# Substitutions in a minibinder against a putative restriction endonuclease domain

The target is a putative restriction endonuclease domain-containing protein from a Deltaproteobacteria bacterium, and the binder is a 78-residue miniprotein.

Target sequence: MWRRDAVLPLTARYIRVPPILAVEVGGREEGEPELREKAQWYLGRGVAVVWLVLPKTRDVVVVTAGGETRHAVGDRLTPHPALPGLAPAVERFFRQLPPAS

Starting binder: GFYVEIYKAKDAPKEIEDVISFIPYIYLNFPRLLDGEKLEFEDEKIEITVKKIDDDTLTITFTSVNSGRVLKATARRN

The target's site includes the strand from L21 to V25, strand residues W51 and V53, helical residues K38, Y42, R92 and F93, and loop residues such as L86, Q96 and L97.

All structures here are modeled, so every effect on binding is a prediction rather than a measurement. Each round makes substitutions in the best binder so far, called the reference. The first reference is the starting binder, which the modeling cannot place reliably on the target.

## Round 1: Y7F/S21G/N78F

Predicted binding worsens with Y7F/S21G/N78F. The binder loses hydroxyls at loop position 7 and helix position 21, and its terminal amide side chain becomes aromatic. Neither version docks convincingly, so contacts cannot single out a cause.

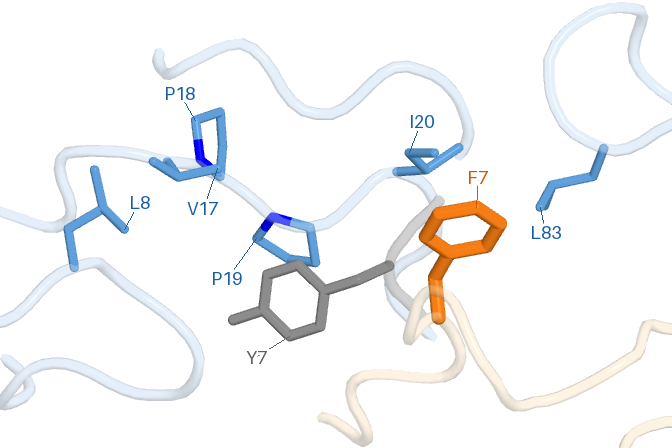
Y7F near target V17, P19 and I20, with the old side chain gray, the new one orange and target residues blue. Here and below, any dashes link polar atoms that lie close in one sampled model; the text counts only contacts that most of the models share.

## Round 2: Y27K

For this binder, Y27K is predicted to be binding-neutral. A long, charged side chain replaces a bulky aromatic one in the helix, and the placement stays uncertain. The reference is unchanged.

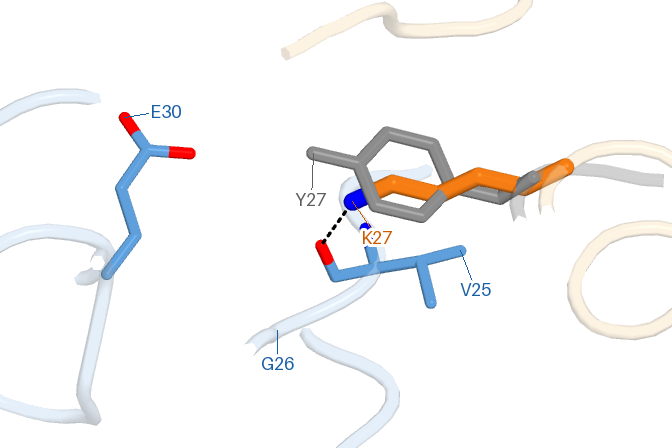
Y27K with target V25, G26 and E30.

## Round 3: I6V/Y7K/N78V

Swapping in I6V/Y7K/N78V is expected to weaken binding. The set shortens a side chain in the binder's first strand, adds a charge to the following loop and makes the last residue nonpolar. There is still no reliable complex to explain the decline.

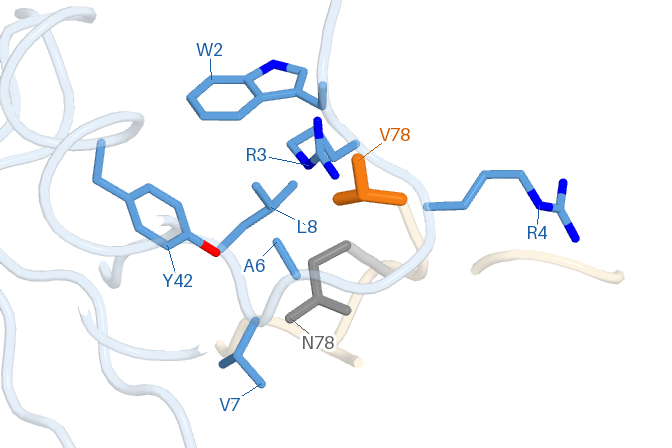
N78V with target R3, V7, L8 and Y42.

## Round 4: E17N

Modeled binding worsens with E17N. This binder helix position loses length and negative charge. Either could matter, as could asparagine's lower helix propensity, but the docking is too uncertain to tell.

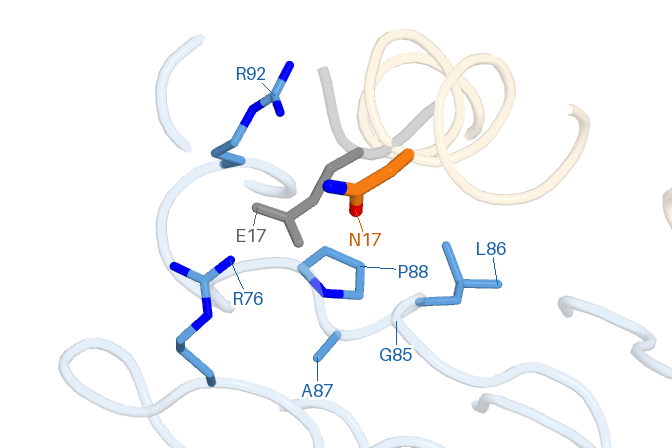
E17N with target L86, A87, P88 and R92.

## Round 5: N78I

N78I is predicted to hinder binding, again without a dependable pose. Every hydrophobic replacement of binder N78 so far has come with a decline, and this one is tested alone. That suggests the position benefits from a polar side chain.

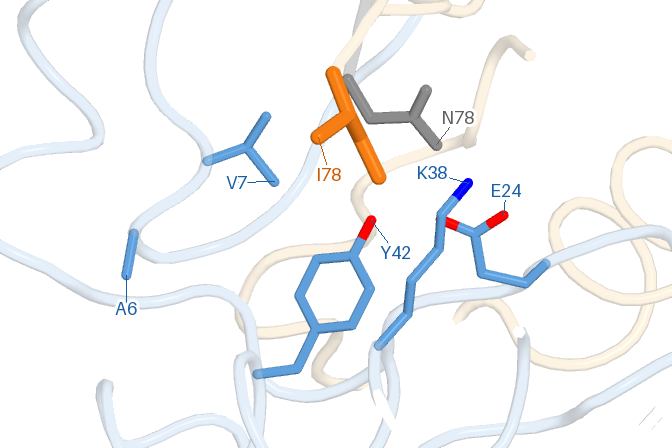
N78I with target E24, K38 and Y42.

## Round 6: Y27A

Swapping in Y27A should leave the binder much stronger, according to the model. A defined complex now emerges, with binder A27 resting against target V25. A methyl group probably lets the helix approach this nonpolar surface where tyrosine and lysine are too large. Y27A is carried into the new reference.

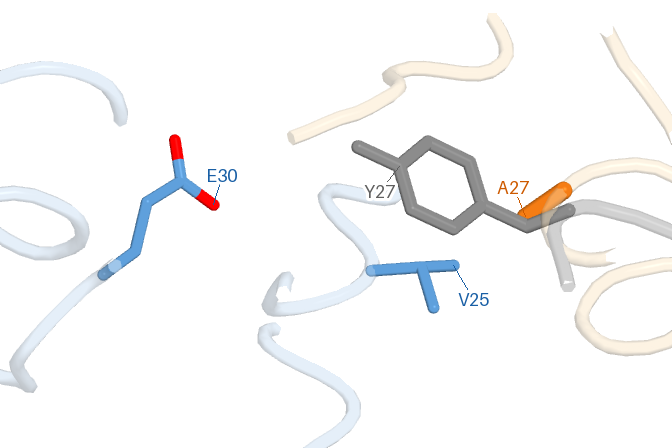
Y27A with target V25 and E30.

## Round 7: T59E

Predicted binding holds with T59E. Neither threonine nor glutamate at this position in the binder's third strand keeps a consistent contact with the target. Elsewhere, binder P24 reaches target L97, while binder S21 loses its hydrogen bond to target Q96. The reference keeps T59.

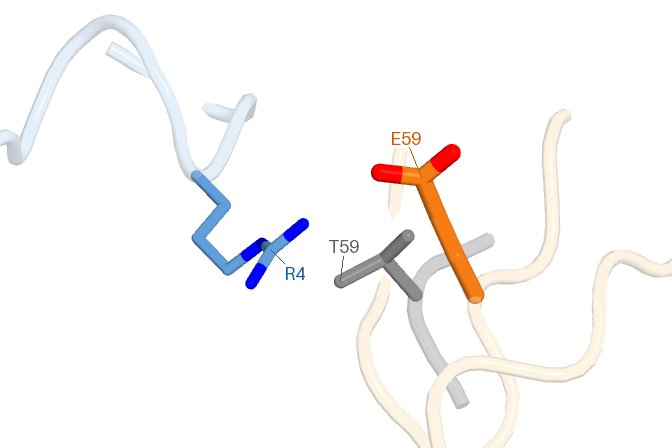
T59E with target R4.

## Round 8: P24M

For this binder, P24M hinders modeled binding. The binder's helical P24 sits against target V53 and F93. Methionine keeps F93 and trades V53 for V25 and L97, and binder F2 gains packing with target V25.

However, binder I20 loses target R92, and binder S21 and Y25 lose interactions with target Q96. The longer side chain may suit the hydrophobic patch chemically yet unseat its neighbors along the helix.

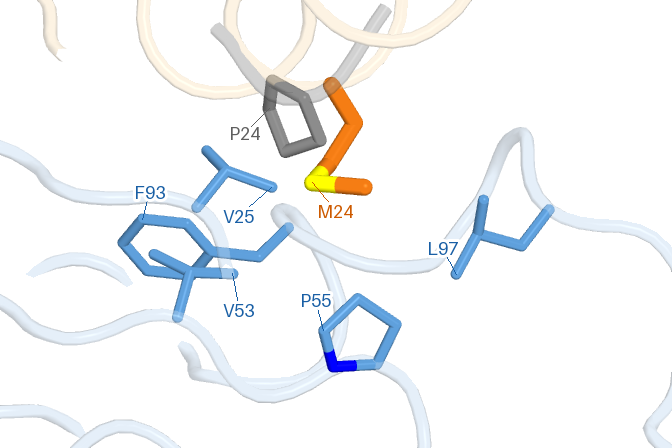
P24M with target V25, V53, F93 and L97.

## Round 9: F2I/Y7F/K72E

Swapping in F2I/Y7F/K72E gives a stronger predicted binder. Binder I2, a β-branched residue well suited to a strand, preserves the backbone hydrogen bond to target V25. Binder F7 gives up tyrosine's contact with target P19, and position 72 stays out of the interface.

Binder E17 gains a hydrogen bond to the backbone of target A87, while binder I20 and I23 lose target P88 and V23, respectively. No single substitution can be credited, and all three enter the reference.

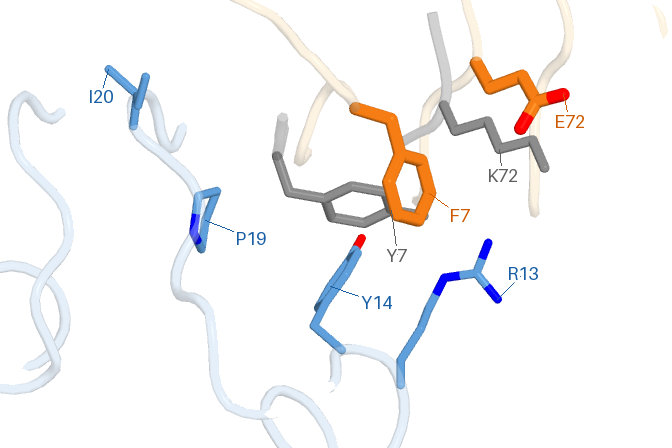
Y7F and K72E with target R13, Y14, P19 and I20.

## Round 10: P13A/P24M/T59E

Computed binding worsens with P13A/P24M/T59E. Binder A13 touches target L86 as proline does, M24 trades target L97 for V25, and E59 makes no lasting contact.

Binder E17 gains a salt bridge to target R92 but loses its bond to target A87, and binder S21 separates from target Q96. New contacts at binder I6 and I20 do not compensate. The loss at Q96 echoes round 8, making P24M a plausible contributor.

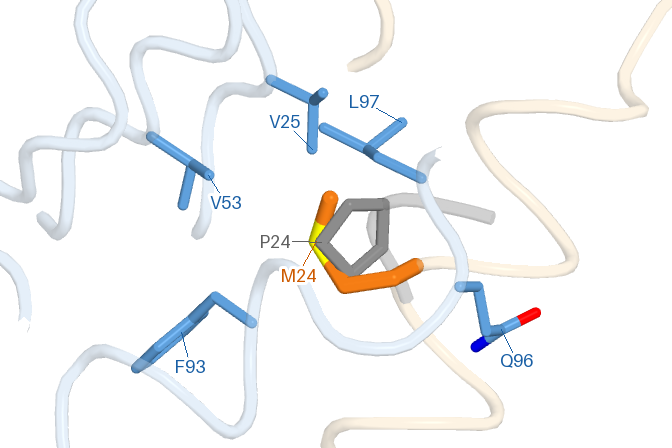
P24M with target V25, V53, F93 and L97.

## Round 11: Y3R

Y3R is predicted to hinder binding severely. In the binder's first strand, Y3 lies against target A22 and Y42. Arginine leaves A22, contacts target E24 and hydrogen-bonds to Y42, and binder E5 and I6 also form new hydrogen bonds.

In exchange, binder G1, E17 and N78 lose their bonds to target E24, A87 and Y42, respectively. An aromatic ring likely fits this largely nonpolar spot better than a flexible, charged chain.

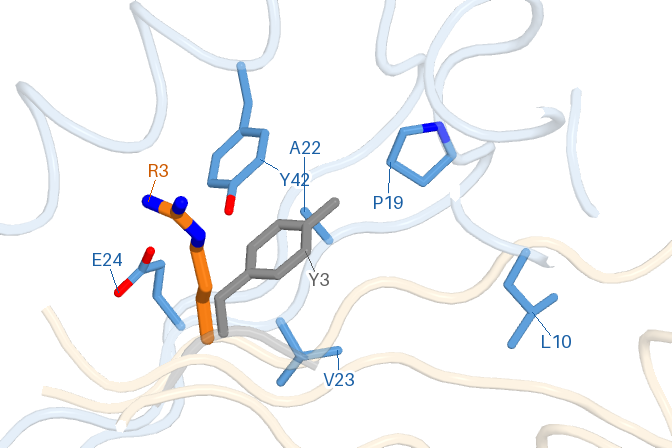
Y3R with target A22, E24 and Y42.

## Round 12: S21P

Swapping in S21P is expected to leave the binder weaker. Binder S21 both touches and hydrogen-bonds to target Q96. Proline has no hydroxyl and meets target R92 instead.

The binder shifts, gaining contacts through I20 and F41, but its G1 loses target E24 and its E17 loses target L86 and A87. Proline may also distort the helix, since it lacks a backbone NH.

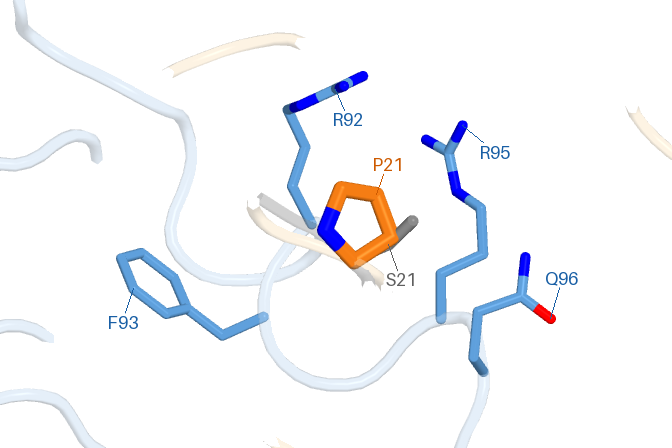
S21P with target R92, F93 and Q96.

## Round 13: T74I

Predicted binding improves with T74I. Neither side chain at this position in the binder's fourth strand consistently touches the target, so contacts do not explain the gain. Isoleucine might stabilize the binder's own sheet. T74I joins the reference.

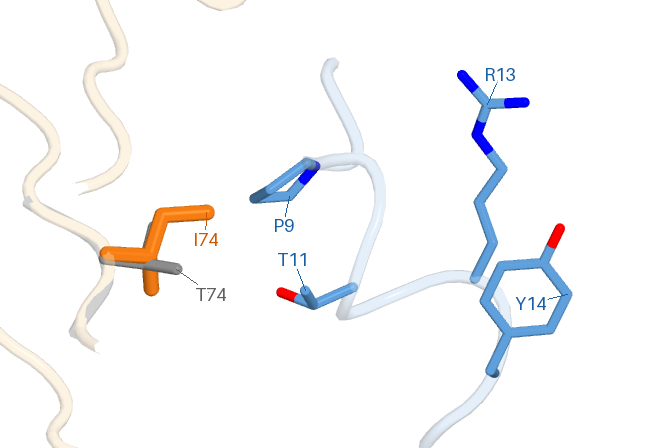
T74I with target P9, T11, R13 and Y14.

## Round 14: S21P

For the updated binder, S21P strongly hinders predicted binding. Proline again exchanges target Q96 for R92, and the pose moves. Binder G1, P13 and E17 lose target E24, L86 and A87, respectively, while binder I23 picks up target V23. The repeated decline supports a role for serine's hydrogen bond, its fit in the helix, or both.

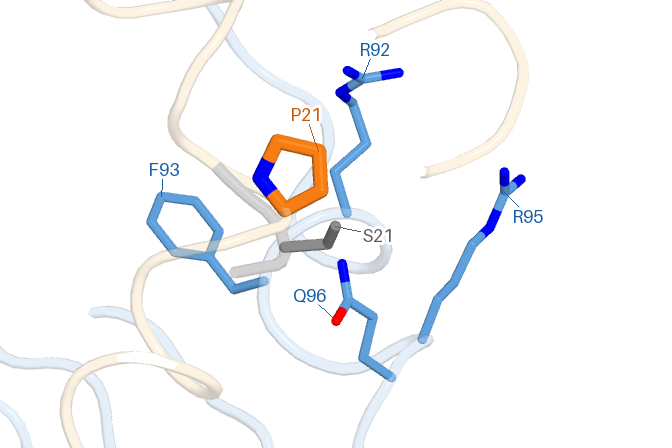
S21P with target R92, F93, R95 and Q96.

## Round 15: P24M/L34G/T59E

Swapping in P24M/L34G/T59E leaves a far weaker binder in the model. Binder M24 again trades target L97 for V25. Position 34 makes no steady contact, though glycine could loosen the binder's helix.

The binder repositions, bringing its E59 against target P9, L10 and T11, with hydrogen bonds to the latter two. Binder G1, Y3 and K10 lose target E24, A22 and I20, respectively. The new contacts appear to be a poor replacement for the original seating, but no substitution is isolated as the cause.

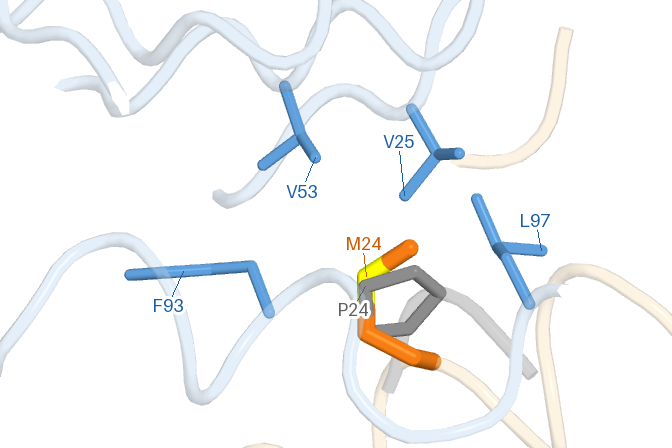
P24M with target V25, V53, F93 and L97.

## Round 16: G1L/A9W/Y25W

Modeled binding worsens sharply with G1L/A9W/Y25W. The backbone of binder G1 hydrogen-bonds to target E24 and E30, whereas leucine only grazes that area. Binder W9 spreads over target L83 and L86, where alanine just brushes L83, and W25 retains target Q96.

The pose changes, with binder K10 losing target I20 and binder E17 losing target L86 and A87. The combined bulk may prevent the original fit.

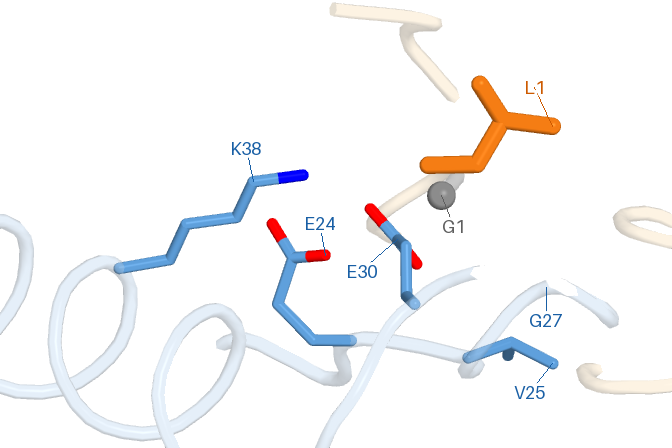
G1L with target E24, V25, E30 and K38.

## Round 17: F41A

F41A is predicted to hinder binding greatly. Neither residue at this binder loop position holds a contact with the target. Binder G1 loses its bond to target E24, while binder I6 and I23 gain target L21 and V23. These changes hardly explain so large a drop. The ring may instead support the binder's own fold.

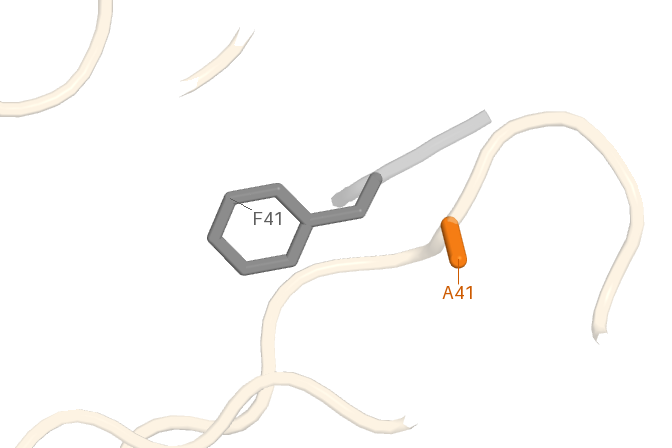
F41A, with the old binder laid onto the new pose and no target residue close enough to draw.

## Round 18: G1Y

Swapping in G1Y is expected to leave the binder much weaker. Tyrosine keeps the backbone bond to target E30 and adds packing against target E30, L35 and K38, but forfeits the bond to target E24.

The binder shifts, and its Y3, E17 and N78 lose interactions with target A22, A87 and E24, respectively. Together with round 16, this suggests that a large first residue crowds the binder's N-terminus out of position.

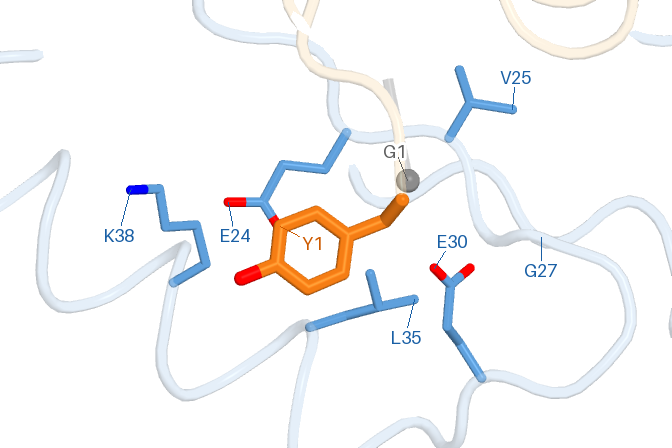
G1Y with target E24, E30, L35 and K38.

## The best design and what the target favors

The best design is the reference from round 13, carrying F2I/Y7F/Y27A/K72E/T74I. It has a confidently modeled interface and far better predicted binding than the starting binder.

Final binder: GIYVEIFKAKDAPKEIEDVISFIPYIALNFPRLLDGEKLEFEDEKIEITVKKIDDDTLTITFTSVNSGRVLEAIARRN

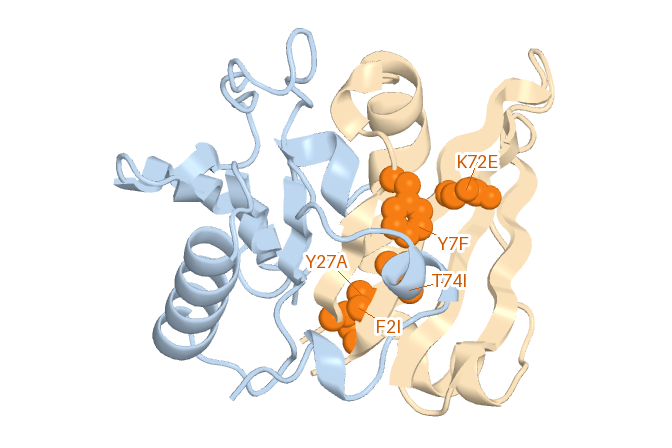
The whole final complex, with the target pale blue, the binder pale orange and side chains that differ from the start as orange spheres.

The predictions favor a binder that pairs a strand with the target's strand and lays a helix alongside. Binder I2 and V4 form backbone bonds to target V25 and V23. Glycine suits position 1, bonding to target E24 and E30, and an aromatic residue suits position 3, against target A22 and Y42. A polar N78 hydrogen-bonds to target E24, K38 and Y42.

Along the helix, the models favor closely fitted nonpolar side chains: a small alanine at 27 against target V25, and a compact proline at 24 against target V53, F93 and L97. Binder P13 and I16 cover target L86, I20 meets target W51, R92 and F93, and L28 meets target L97. Polar residues complete this face, with binder E17 bonding to the target A87 backbone, D18 forming a salt bridge with target R92, and S21 bonding to target Q96. Away from the interface, binder F41 and I74 are also favored.

The predictions argue against bulk at binder positions 1 and 27, arginine at 3, asparagine at 17, proline at 21, methionine at 24 and hydrophobic residues at 78. They also caution against new contacts that come at the cost of the established strand and helix placement.